Researcher: The binder covers a mostly helical surface of an alphaproteobacterial N-acetyltransferase, where aromatic and small side chains lie among charged ones.

The target is: MASSNLSKIEQLEKISEISADEWNSCVGADEPFARHEFLSSLEDSQCVHPQKGWMPQHLVLRDKDQIKACCPLYLKNHSYGEYVFDWSWAEAYERAGGRYYPKLQCAIPFTPVSGQRIMASPNATNEDKASLLSAMIERAQDLNISSLHITFAEKSEWQLMQQQGLLARTGHQYHWENQNYQNFDDFLAQLSSRKRKTLRKERRAVQESGVAIITLSGDEIKEHHWDAFYQFYMDTSARKWGHPYLNRDFFSLLNQRLGSSVVLVLVLKDEGIVAGALNLKGSETLYGRYWGCVEDYKFLHFETCYYQAIDYAIAHNLKRVEAGAQGQHKIQRGYLPVETYSAHWIADPAFEKAVQDFLDHDMRINSHEMQELAKLSPYKCG

The starting design, a two-helix minibinder of 66 residues, is: MEEDRKERKEELFKIFLKFRLFLRRLSSDDDDDDPDKEKLLSAADAFMIILQFELYREEEEEKKKR

Modeller: All structures and binding effects here are computed predictions, not measurements. Each step is compared with the parent, the best design so far. Substituted residues are the binder's, and the partners they touch are the target's.

Researcher: Loop residue D32 forms a salt bridge with K330. Y56, on helix 2, lies against A350, K353 and A354 and hydrogen-bonds to D357. How does D32->G + Y56->D alter recognition?

Modeller: Predicted recognition worsens sharply, and no reliable pose emerges. Aspartate probably covers too little of that patch and repels target D357, though losing the salt bridge may also matter.

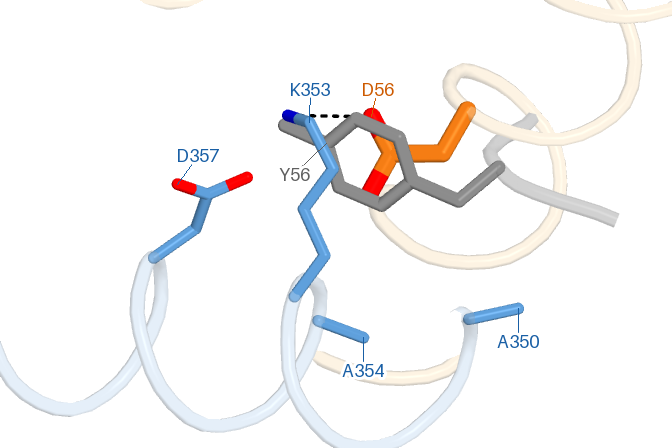
Y56->D beside target A350, K353, A354 and D357, with the old side chain gray, the new orange and the target's residues blue. Throughout, dashed lines are the polar contacts of just the one model drawn; the text counts only contacts that most of the models share.

Researcher: L21, on helix 1, grazes H368 and E369. On helix 2, S42 touches W87 and S88, and R57 hydrogen-bonds to the A96 backbone. What is the expected affinity change for L21->E + S42->K + R57->V?

Modeller: A large decrease, with the binder's placement uncertain. Repulsion from target E369, a poorly suited lysine or the lost hydrogen bond could each contribute.

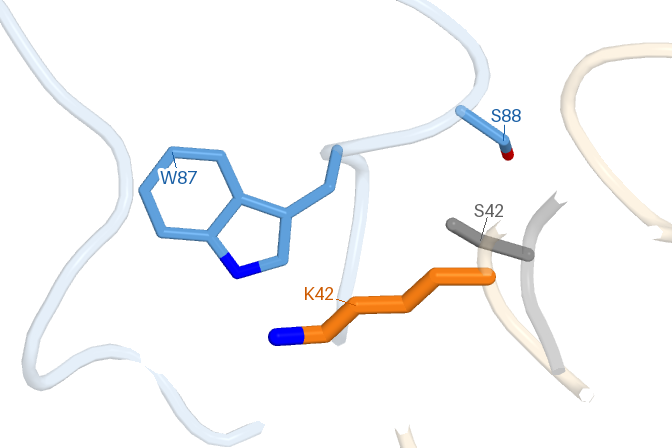
S42->K beside target W87 and S88.

Researcher: E10, on helix 1, has no steady partner, while Y56 covers the patch around D357. Would E10->K + Y56->L be an upgrade for binding?

Modeller: No, a large predicted downgrade, without a dependable pose. Leucine cannot hydrogen-bond to target D357, which suggests position 56 needs more than hydrophobic bulk, although the lysine may share the blame.

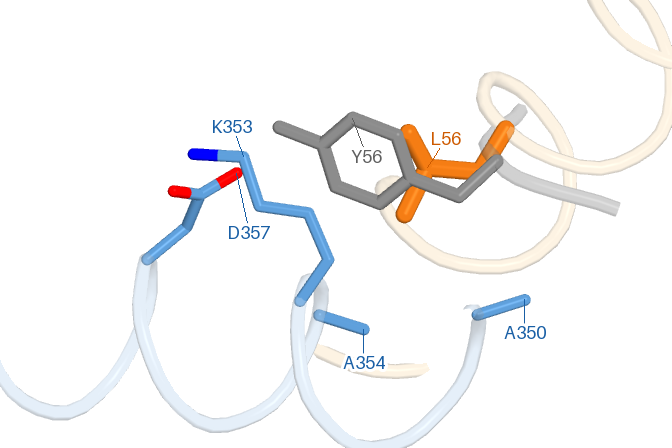
Y56->L beside target A350, K353, A354 and D357.

Researcher: On helix 1, L21 only brushes H368 and E369, and S28 has no steady contact. Is L21->T + S28->L an upgrade or a downgrade?

Modeller: A predicted upgrade, and the new parent. L28 rests against E369 and L373 and makes a backbone hydrogen bond with Q328, while T21 grazes I365. The pose shifts, bonding binder R25 to target H368 and giving up contacts with target W241 and F85. Leucine's added surface plausibly helps, but neither substitution is tested alone.

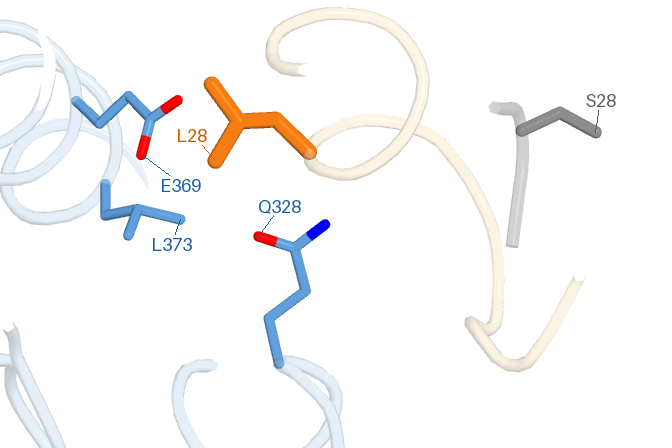
S28->L near target Q328, E369 and L373, with the old binder laid onto the new pose.

Researcher: L17, on helix 1, touches H361. On helix 2, I50 meets A92 and R95, and Y56 still bonds to D357. Any binding penalty from L17->K + I50->M + Y56->H?

Modeller: None; it's a predicted bonus, and all three carry forward. K17 keeps H361 despite the like charge of nearby target R364, and M50 keeps both partners. H56 covers A350, K353 and A354 and bonds to D357, so a hydrogen-bonding ring seems to suit that patch. Binder R20 gains a hydrogen bond to H361. The credit cannot be divided.

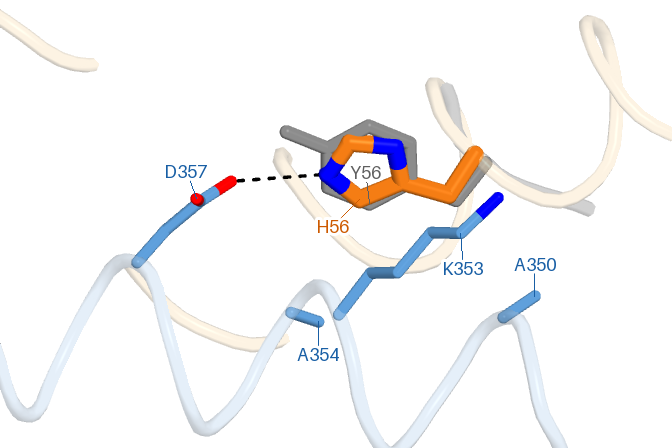
Y56->H beside target A350, K353, A354 and D357.

Researcher: On helix 2, D45 touches F358, and I49 nestles among W89, A92, F351 and F358. How does D45->S + I49->L bind compared with the parent?

Modeller: Far more weakly, as modelled. S45 still touches F358. L49 trades A92 and F351 for S88, A354 and V355, and binder R20 loses its hold on H361. Leucine's different branching may fit this hydrophobic pocket poorly, or the aspartate may be missed.

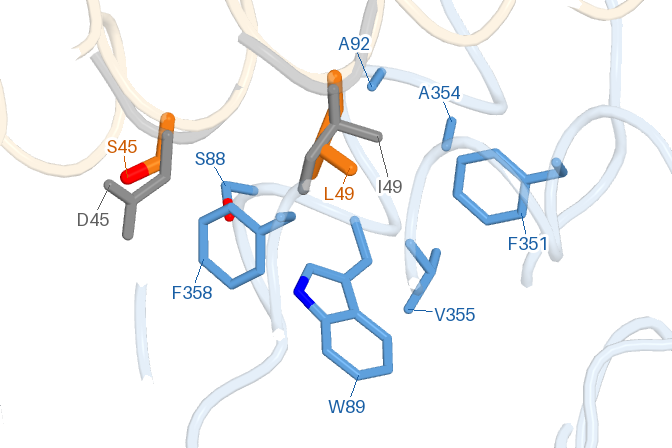
I49->L + D45->S among target W89, A92, F351, V355 and F358.

Researcher: Loop residue D31 skims G327 and Q328, and A46, on helix 2, sits against S88 and E91. What does D31->M + A46->V do to recognition?

Modeller: Predicted recognition improves, and both are kept. V46 additionally reaches A92, while M31 has no steady partner and a few helix 1 contacts lapse. Valine may fill spare room, though removing the loop charge could also help.

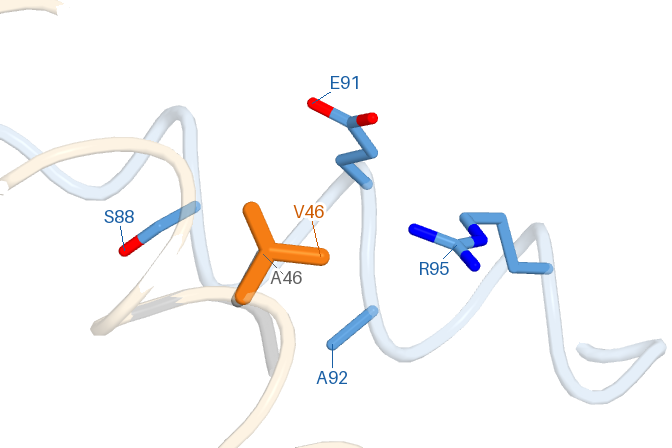
A46->V beside target S88, E91, A92 and R95.

Researcher: On helix 1, K17 touches H361, while R20 lies on F358, hydrogen-bonds to H361 and forms a salt bridge with D362. What affinity change is expected for K17->L + R20->F?

Modeller: A large decrease, with no trustworthy pose. Earlier parents carry L17, so suspicion falls on phenylalanine, which cannot replace arginine's polar bonds.

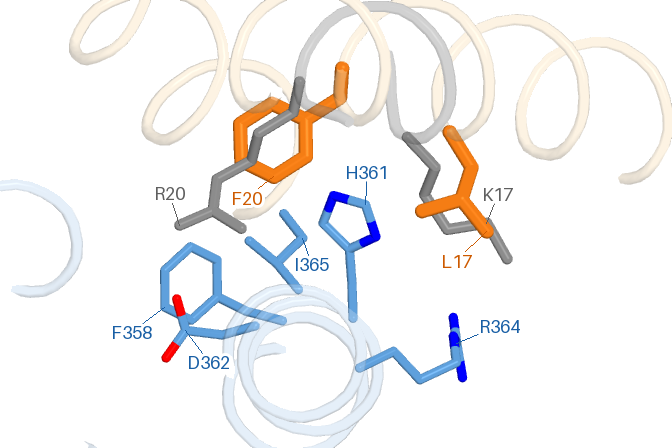
R20->F + K17->L near target F358, H361, D362, R364 and I365.

Researcher: R20 holds H361 and D362, and I49 occupies the pocket reaching F351. Suppose someone swaps in R20->Y + I49->L. Is that an upgrade?

Modeller: No, a steep predicted downgrade. Y20 only touches H361, L49 again loses F351, and binder R24 loses its salt bridge with E369. Lost charge pairing and altered pocket fit may both contribute.

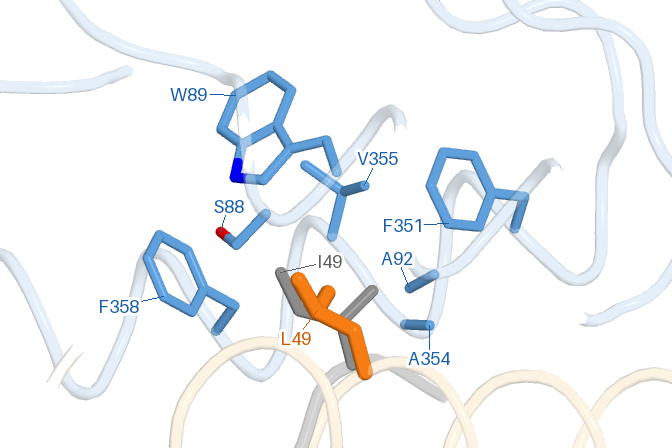
I49->L among target W89, A92, F351, V355 and F358.

Researcher: F47 and E54, on helix 2, lack steady contacts, unlike I49 in its pocket. For binding, is F47->E + I49->L + E54->A an upgrade or a downgrade?

Modeller: A large computed downgrade. E47 gains a salt bridge with R95, but the pose shifts, L49 misses F351, and binder R20 and Q52 lose hydrogen bonds to H361 and D357. Leucine at 49 is a recurring suspect, though never isolated.

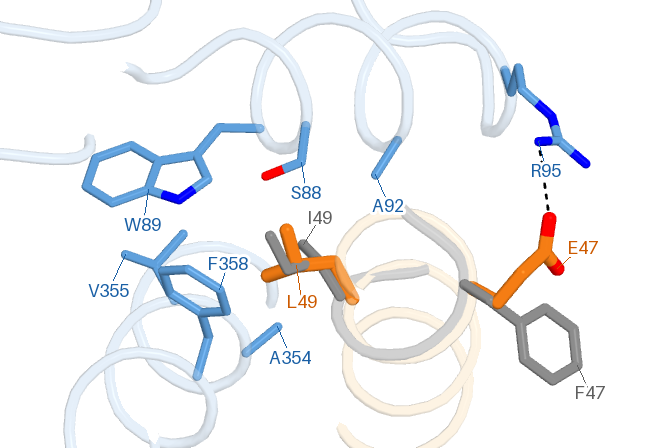
I49->L + F47->E near target W89, A92, R95 and F358.

Researcher: R25, on helix 1, only grazes H368, and S42 now just brushes S88. Any binding penalty from R25->Q + S42->Y?

Modeller: None; the prediction is a bonus, and this becomes the parent. Q25 hydrogen-bonds to H368. Y42 spreads over W87, S88 and E91 and hydrogen-bonds to E91. Binder T21, L28 and M31 also gain contacts. Both substitutions firm up marginal contacts, so either may be responsible.

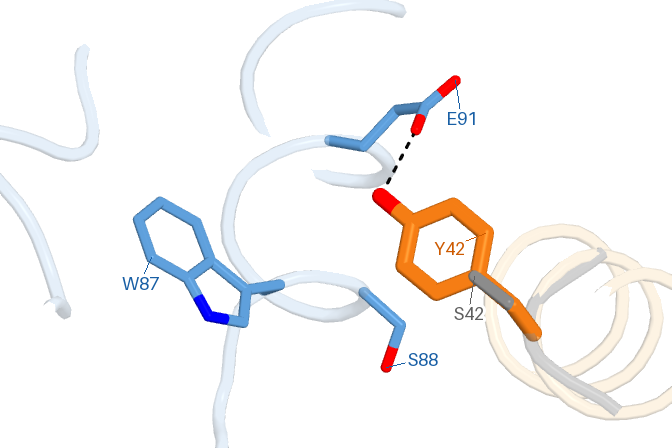
S42->Y beside target W87, S88 and E91.

Researcher: R20 retains F358, H361 and D362, and M31 now rests on Q328. How does R20->Y + M31->G bind relative to the parent?

Modeller: Much more weakly, by prediction. Y20 touches only H361, and G31 has no steady partner. Again an aromatic ring seems a poor stand-in for arginine, though glycine may also loosen the loop.

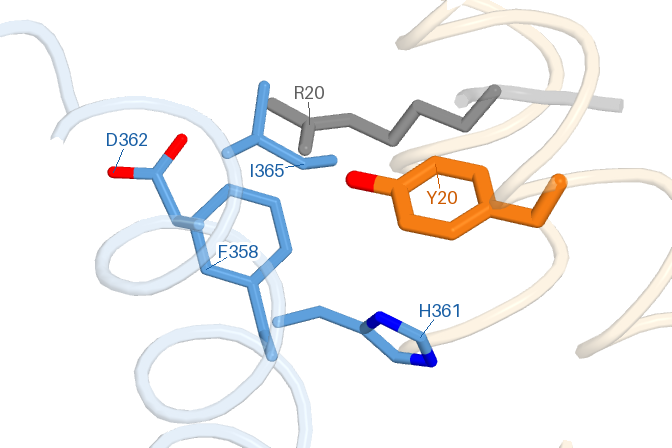
R20->Y beside target F358, H361, D362 and I365.

Researcher: D45 lies against F358, while K65, at the end of helix 2, has no steady contact. How does D45->A + K65->R alter recognition?

Modeller: Predicted recognition worsens greatly, leaving no reliable pose. Both variants that replace D45 fare badly, hinting that aspartate matters, but its contacts don't explain why.

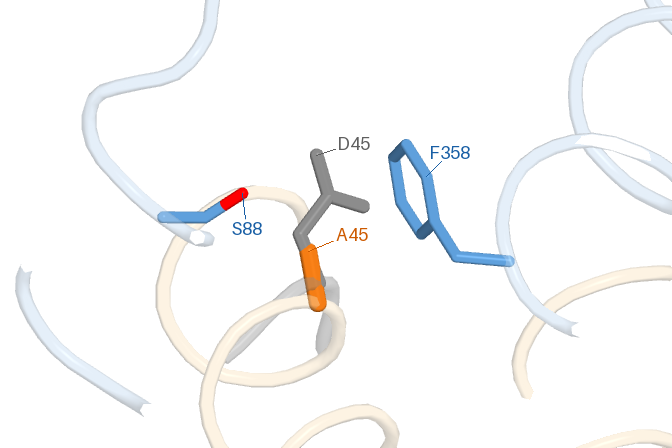
D45->A beside target S88 and F358.

Researcher: Which design is best overall?

Modeller: The one carrying L17->K + L21->T + R25->Q + S28->L + D31->M + S42->Y + A46->V + I50->M + Y56->H. It is predicted to bind far better than the start, with a confidently modelled interface.

Its sequence is: MEEDRKERKEELFKIFKKFRTFLRQLSLDDMDDDPDKEKLLYAADVFMIMLQFELHREEEEEKKKR

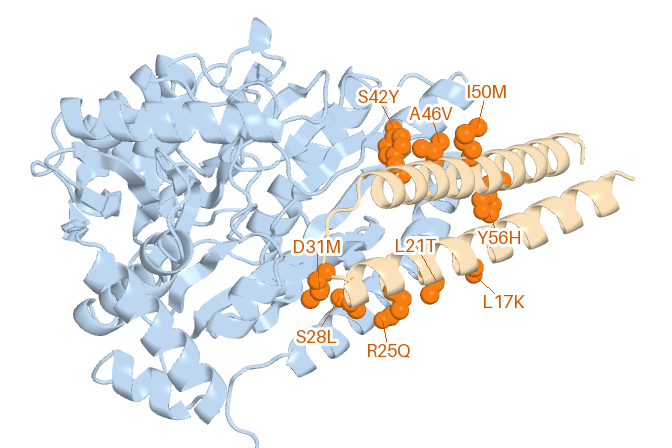
The final complex, target pale blue and binder pale orange, with side chains that differ from the start as orange spheres.

Researcher: What does this target want from a binder?

Modeller: The substitutions come in groups, so individual preferences are inferences. On helix 2, the predictions favor hydrophobic V46, I49 and M50 around target A92, with the unchanged F53 against target Y93 and F351. They favor hydrogen-bonding rings on either side, Y42 for target E91 and H56 for target D357.

On helix 1, they favor R20 for target H361 and D362, R24 for target D362 and E369, polar Q25 for target H368, and hydrophobic L28 against target L373. They argue against aromatics at binder position 20, leucine at 49, aspartate or leucine at 56, and trimming D45 to serine or alanine.